Researcher: The target is the Ecp2 effector protein domain-containing protein from Puccinia coronata f. sp. avenae.

Target sequence: MATCNLFYILITITLLARSCRSDYIPVCSNELQVNPDECKKAAEHVSYGADGTFKALYYEQQISGSCTIGVSRVKKSGVFKRDSVNEVMEAILGNCSTHAGYMSMSGINDDPEVFTVFLTGPRK

Starting minibinder: QNSENIIIESPEDFIKEMSIIAAEMFKSFGYSEEKVLAYLSQASSFDDFVERFYEMLRAVAEQQQ

Modeller: All structures and binding outcomes here are computed, not measured.

Researcher: Do the binder mutations Ile7Glu, Met25Glu and Phe26Met together improve, impair or maintain binding?

Modeller: They likely impair it severely. Originally, strand residue Ile7 rests against target Glu60, while first-helix Met25 packs against target Tyr102 and Phe26 grazes it. The mutant has no reliable pose, but acids beside a glutamate and an aromatic ring may be unwelcome.

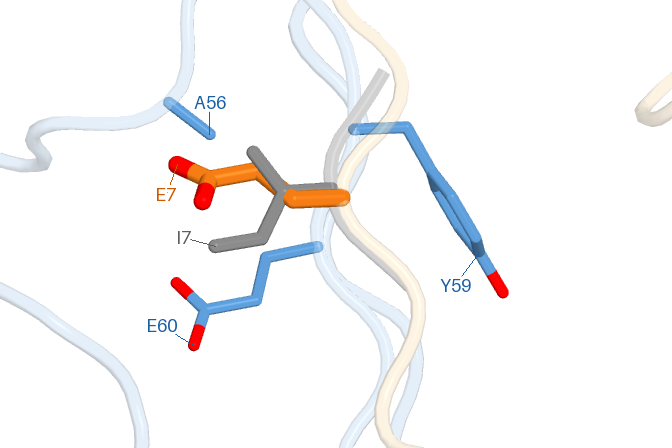
Ile7Glu is shown with the old side chain gray, the new one orange, and target Ala56, Tyr59 and Glu60 blue. In every panel, a dashed line is a polar contact in that particular model; the discussion ignores those that don't recur across predictions.

Researcher: Your verdict on Met25Gln alone: tighter, looser or the same?

Modeller: Looser, by prediction. Glutamine may suit target Tyr102 less than nonpolar methionine does, though this mutant's placement is uncertain. The starting sequence remains the working design.

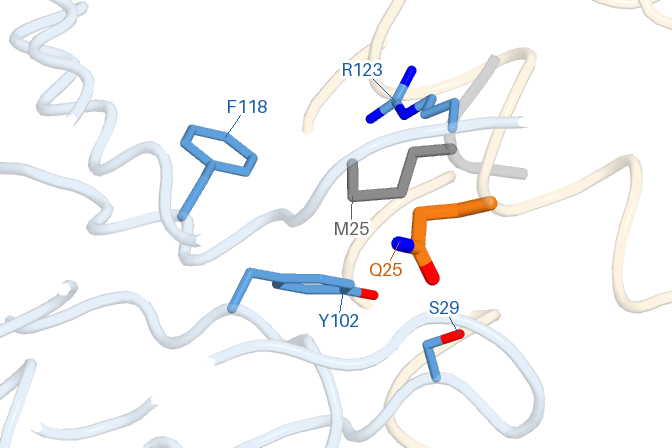
Met25Gln is overlaid on the earlier pose, near target Ser29, Tyr102, Phe118 and Arg123.

Researcher: I need something at least as good as the working design. Does Ile8Val qualify?

Modeller: Yes, it is predicted to surpass it, and is carried forward. This strand position keeps its backbone hydrogen bonds and packing with target Tyr58 and Tyr59, while binder Glu17 gains contact with that same Tyr59. Trimming one carbon may let the surfaces settle together.

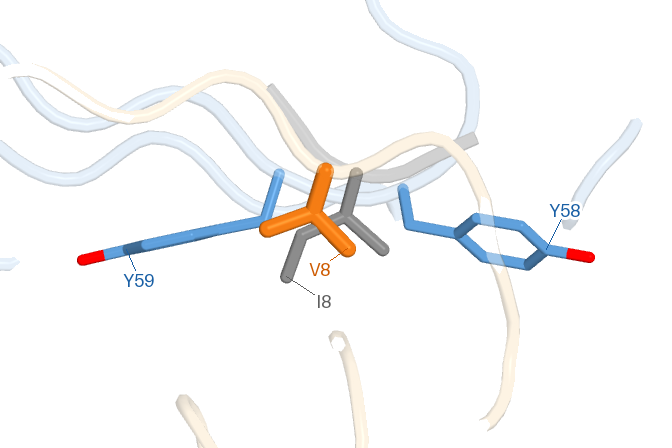
Ile8Val is shown beside target Tyr58 and Tyr59.

Researcher: Could Ile6Lys, Phe14Tyr and Ser28Asp boost affinity?

Modeller: Yes, the predicted gain is large, and all three join the working design. In the strand, Lys6 loses packing against target Gln61 but keeps their backbone bond. In the first helix, Tyr14 still lies against target Tyr58 and Tyr59, and its added hydroxyl bonds to target Ser72.

Binder Asp28 keeps serine's hydrogen bond to target Ser29, adding packing there, a bond to target Glu31's backbone and a salt bridge to target Arg123. These gains may outweigh the like charges now close together, binder Asp28 by target Glu31 and binder Lys27 by target Arg123. No single mutation can take the credit.

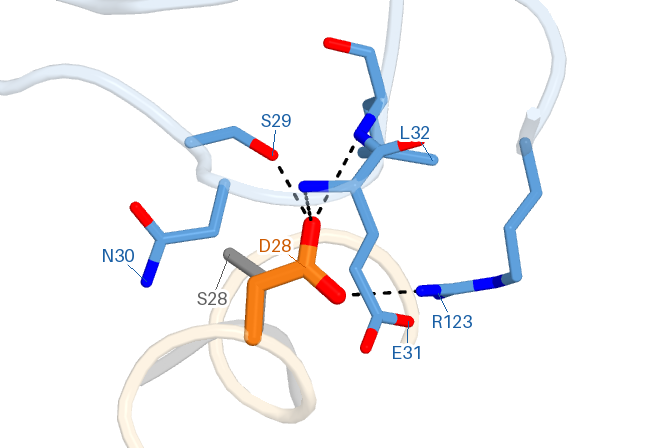
Ser28Asp is shown with target Ser29, Glu31 and Arg123.

Researcher: With Asn2Leu, Met25Gln and Phe29His, does the binder become less sticky?

Modeller: No, it is modelled as about equally sticky, so the working design stands. Near the N-terminus, Leu2 gains a backbone bond to target Thr68. Gln25 trades packing against target Tyr102 for a bond to target Leu119's backbone. His29 stays against target Val27 and bonds to target Cys28's backbone. The new bonds may offset the lost packing.

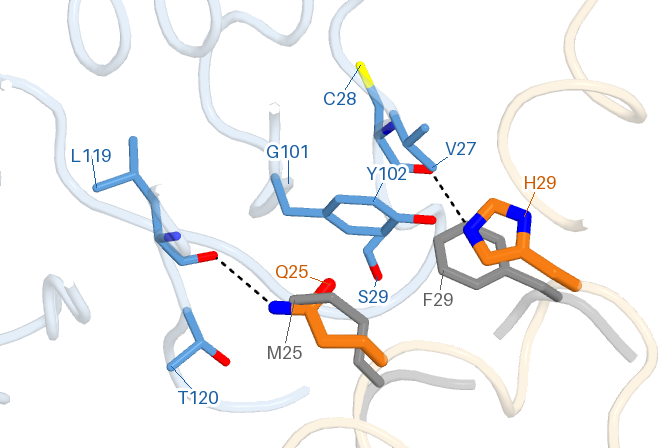
Met25Gln and Phe29His are shown with target Val27, Cys28, Tyr102 and Leu119.

Researcher: Do Glu9Phe, Val50Ile and Gln64Val improve, impair or maintain binding?

Modeller: They likely impair it greatly. Loop residue Glu9 contacts target Ala56 and Leu57, bonding to the latter's backbone, whereas Phe9 meets target Tyr59 and Gln61. Binder Glu4, Asn5 and Val8 lose hydrogen bonds, suggesting a displaced strand. Binder positions 50 and 64, in the third helix, only skim the target before and after.

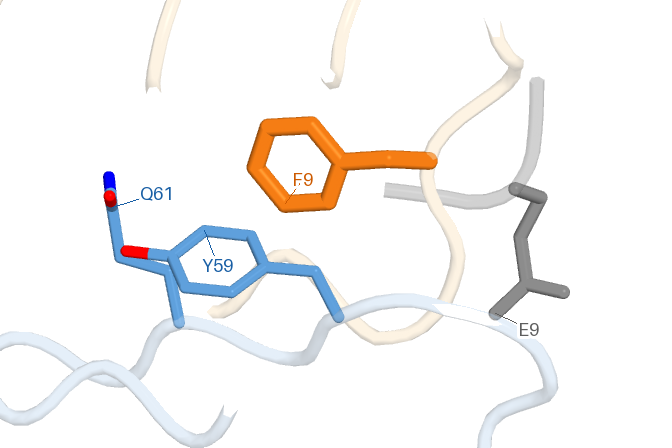
Glu9Phe is shown near target Tyr59 and Gln61, with the old binder overlaid on the new pose.

Researcher: Is Val50Pro tighter, looser or the same?

Modeller: Much looser, as computed. Proline sits more snugly against target Val74, but binder Val8 and Glu9 lose bonds to the target backbone. Lacking an amide hydrogen, proline may distort the third helix and shift the binder.

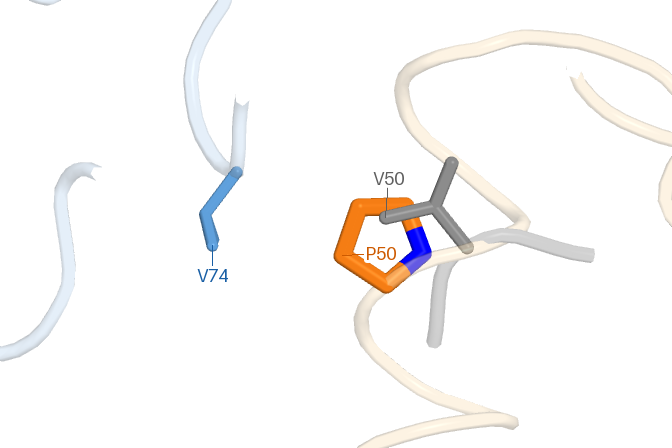
Val50Pro is shown beside target Val74.

Researcher: Does Pro11Glu at least match the working design?

Modeller: No, it is predicted to fall short. Both residues lean on target Tyr58, and the contacts offer no clear explanation. Proline's rigidity may help at the start of the first helix.

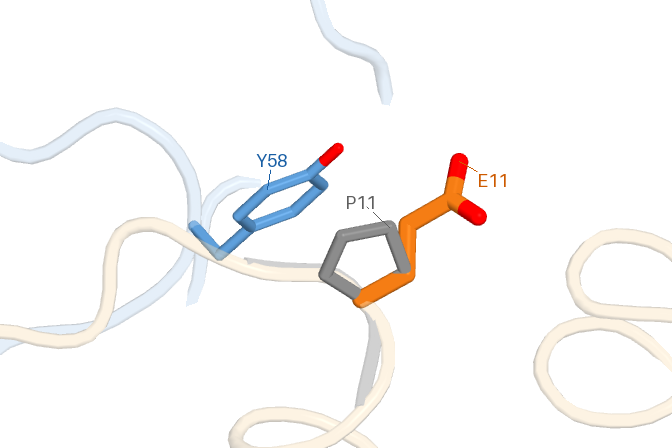
Pro11Glu is shown beside target Tyr58, with the old binder overlaid on the new pose.

Researcher: Could Asn2Asp, Met18Phe and Arg58Tyr strengthen binding?

Modeller: No, they likely weaken it sharply, and no dependable pose emerges. Binder Asn2 is peripheral, but first-helix Met18 contacts target Tyr59 and third-helix Arg58 forms a salt bridge with target Glu113. Tyrosine cannot supply that charge, and phenylalanine may fit less readily than flexible methionine.

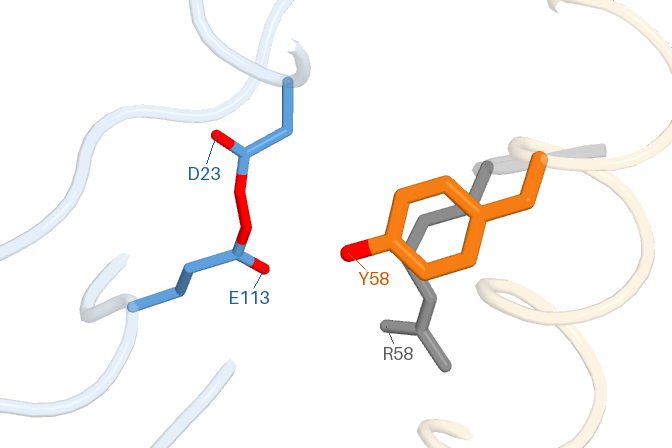
Arg58Tyr is shown with target Asp23 and Glu113.

Researcher: Does Gln65Leu make the binder less sticky?

Modeller: Yes, in the prediction. The binder's C-terminal residue goes from brushing target Arg21 to nestling against target Ile25. That seemingly suitable nonpolar contact leaves the decline unexplained.

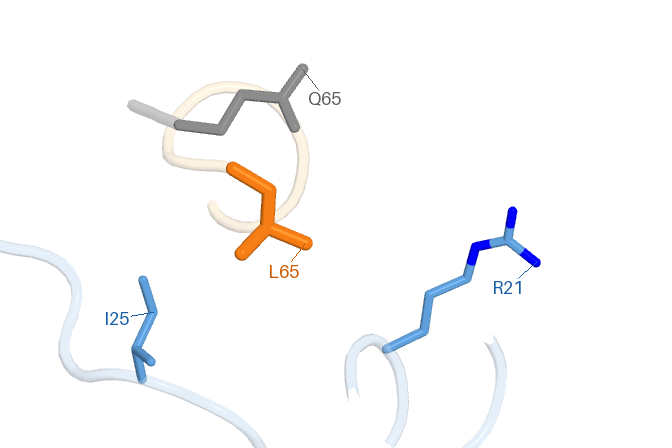
Gln65Leu is shown with target Arg21 and Ile25.

Researcher: What is your estimate for Asn5Leu, Ile7Lys and Gln65Glu?

Modeller: Binding likely suffers greatly. Leu5, just before the strand, still touches target Gln62 but lacks asparagine's hydrogen bonds to it and to target Ile63's backbone. Lys7 stays against target Ala56 and Glu60, and Glu65 makes no lasting contact. Binder Glu4 and Glu9 also lose bonds, so both ends of the strand may loosen.

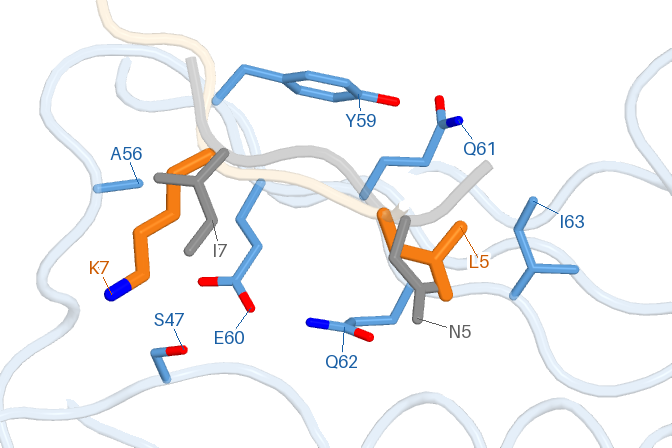
Ile7Lys and Asn5Leu are shown with target Ala56, Glu60, Gln62 and Ile63.

Researcher: Your verdict on Ile21Met, Asp28Lys and Glu62His?

Modeller: Far looser, as modelled. Met21 preserves packing against target Tyr59 and Phe118, and His62 loses a glancing contact with target Ser22. Lys28 forms a salt bridge with target Glu31 but gives up aspartate's hydrogen bonds and its bridge to target Arg123, plausibly a poor exchange.

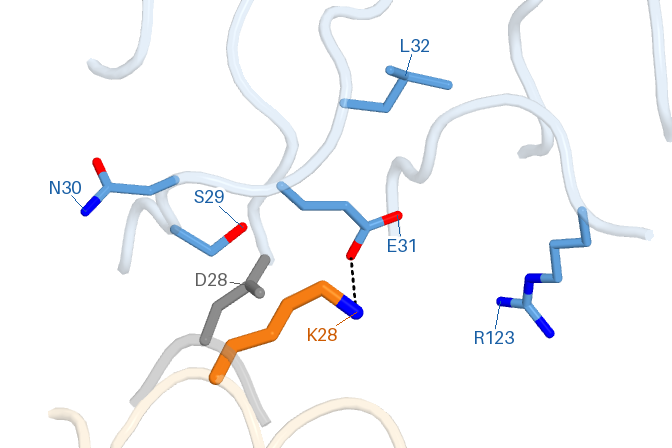
Asp28Lys is shown with target Ser29, Glu31 and Arg123.

Researcher: Does a mutant with Glu9Phe, Ile21Arg and Tyr54Leu measure up to the working design?

Modeller: No, it is predicted to fall far short, with no trustworthy pose. Phenylalanine cannot reproduce Glu9's bond to target Leu57, and Arg21 brings charge where isoleucine meets target Tyr59 and Phe118. In the third helix, leucine lacks the Tyr54 hydroxyl that bonds to target Ser72 and Thr116. Any of these could contribute.

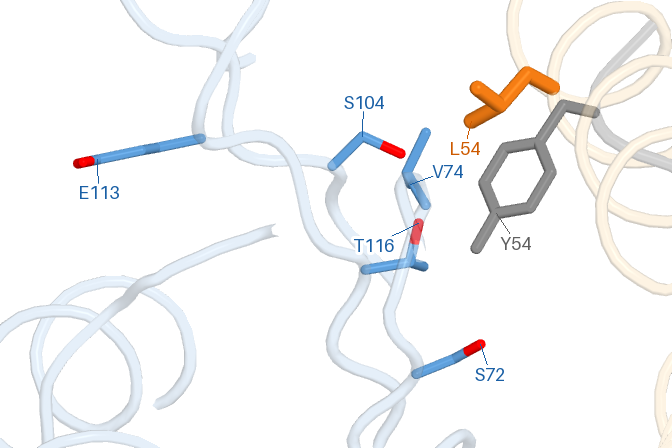
Tyr54Leu is shown with target Ser72, Val74 and Thr116.

Researcher: Could Pro11Ser, Asp28Lys and Phe29Asn raise affinity?

Modeller: No, a large drop is expected. Ser11 still meets target Tyr58, but Lys28 exchanges aspartate's polar network for contact with target Leu32, and Asn29 scarcely reaches target Val27, phenylalanine's packing partner. Binder Tyr54 also loses its bond to target Ser72. The first helix's far end may be less well anchored.

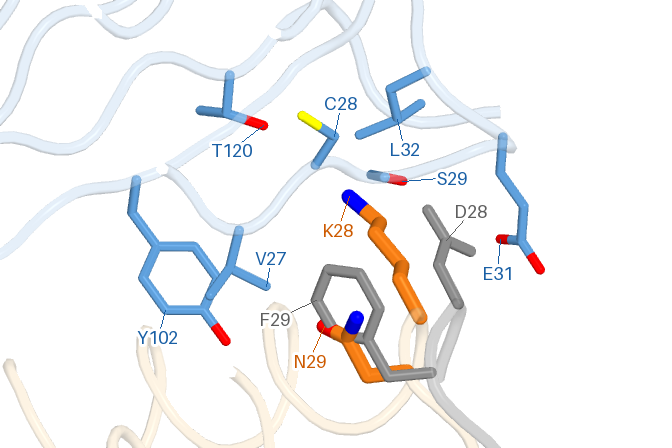
Asp28Lys and Phe29Asn are shown with target Val27, Ser29, Glu31 and Leu32.

Researcher: Is the binder less sticky with Asn5Gln?

Modeller: Yes, it is computed to be. Position 5 loses its hydrogen bonds to target Gln62 and Ile63, and binder Glu4 switches its backbone bond from target Gln61 to Ile63. With the amide retained, side-chain length seems to matter.

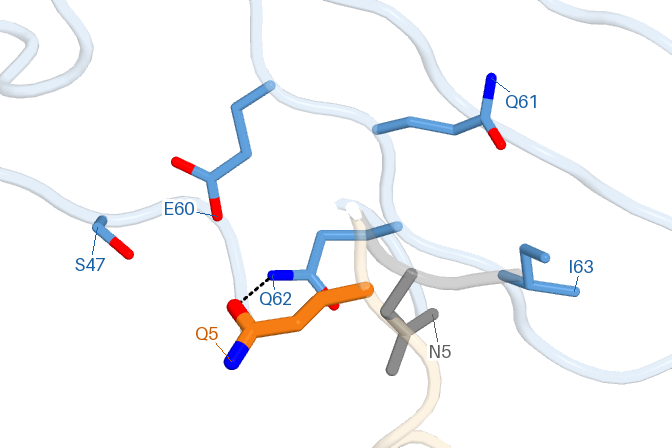
Asn5Gln is shown with target Gln61, Gln62 and Ile63.

Researcher: Does Glu9Tyr improve, impair or maintain binding?

Modeller: It likely impairs it severely. The pose is too uncertain to give new contacts, but a bulky ring probably cannot mimic glutamate's fit against target Ala56 and its bond to target Leu57's backbone.

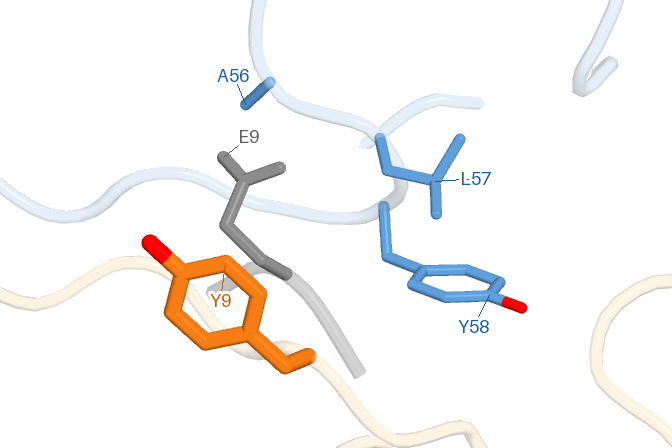
Glu9Tyr is shown with target Ala56, Leu57 and Tyr58.

Researcher: Tighter, looser or the same with Asn2Leu, Pro11Glu and Ile21Val?

Modeller: About the same, by prediction, so the working design stays. Leu2 adds a backbone bond to target Thr68, Glu11 remains against target Tyr58, and the smaller Val21 keeps target Phe118 but loses Tyr59. Since Pro11Glu alone does worse, its companions apparently compensate.

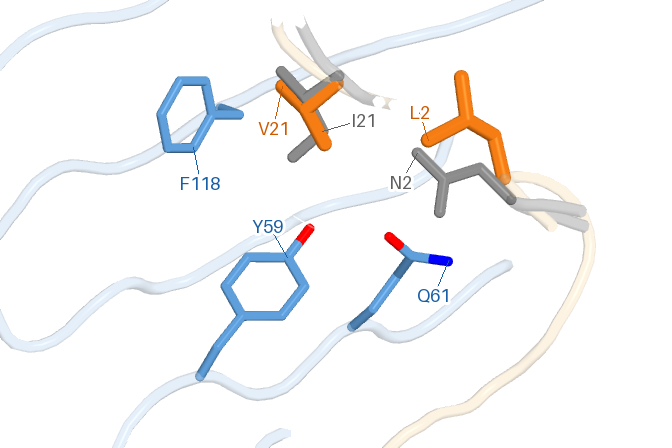
Asn2Leu and Ile21Val are shown with target Tyr59, Gln61 and Phe118.

Researcher: Is Phe26Trp at least as good as the working design?

Modeller: No, its predicted binding is weaker. First-helix Phe26 sits against target Tyr102, whereas tryptophan only grazes it, perhaps because the larger ring cannot settle into the same space.

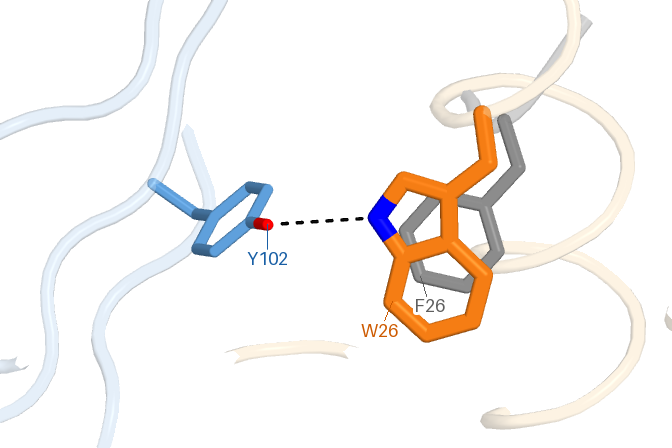
Phe26Trp is shown beside target Tyr102.

Researcher: Could Asn2Leu, Tyr14Leu and Tyr54Arg boost binding?

Modeller: No, they likely reduce it greatly, and the mutant cannot be placed reliably. It removes both binder tyrosines that bond to target Ser72, whose rings also cover target Tyr58, Tyr59, Val74 and Thr116. That seems a likelier cause than peripheral Asn2Leu, which is tolerated in other combinations.

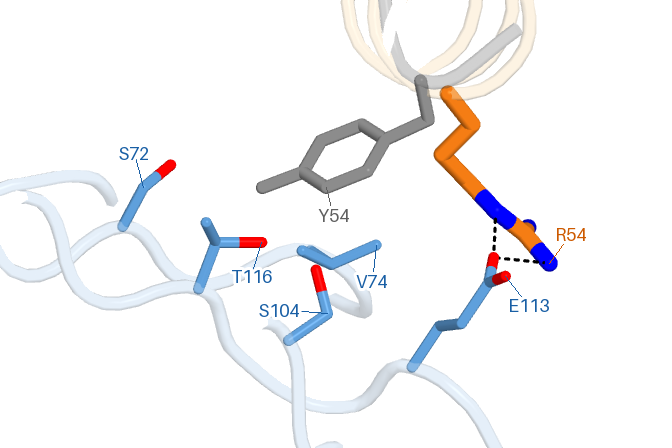
Tyr54Arg is shown with target Ser72, Val74 and Thr116.

Researcher: Which design is best overall?

Modeller: The one carrying Ile6Lys, Ile8Val, Phe14Tyr and Ser28Asp. It is predicted to bind far better than the start, with a confidently modelled interface.

Its sequence: QNSENKIVESPEDYIKEMSIIAAEMFKDFGYSEEKVLAYLSQASSFDDFVERFYEMLRAVAEQQQ

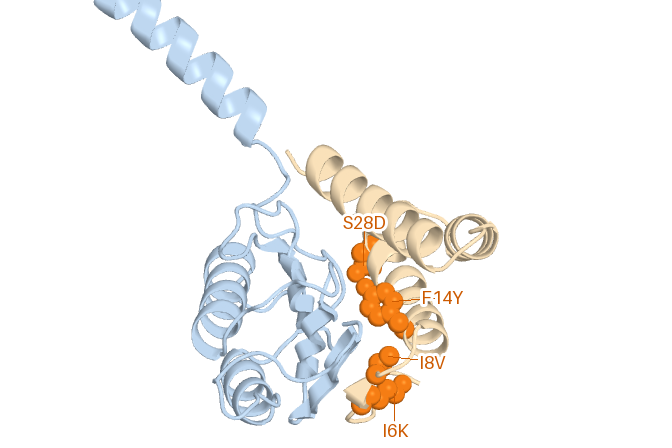
The whole complex is shown with the target pale blue, the binder pale orange, and side chains that differ from the start as orange spheres.

Researcher: What does this target want from a binder?

Modeller: The predictions favor a binder strand paired with the backbone of target Tyr58, Tyr59 and Gln61, with compact Val8 within it and hydrogen-bonding Asn5 and Glu9 on either side.

On the helices, they favor nonpolar side chains at binder positions 18, 21, 25, 26, 46, 53 and 57, covering target Tyr58, Tyr59, Tyr102 and Phe118. Binder Tyr14 and Tyr54 offer hydroxyls to target Ser72, while binder Asp28 and Arg58 pair with target Arg123 and Glu113, respectively, although support for these four comes from combined mutations.

They disfavor aromatics at binder position 9, a longer amide at 5, tryptophan at 26, proline at 50, leucine at 65 and, in combinations, lysine at 28. Pro11Glu and Met25Gln each weaken predicted binding alone and break even only alongside other mutations.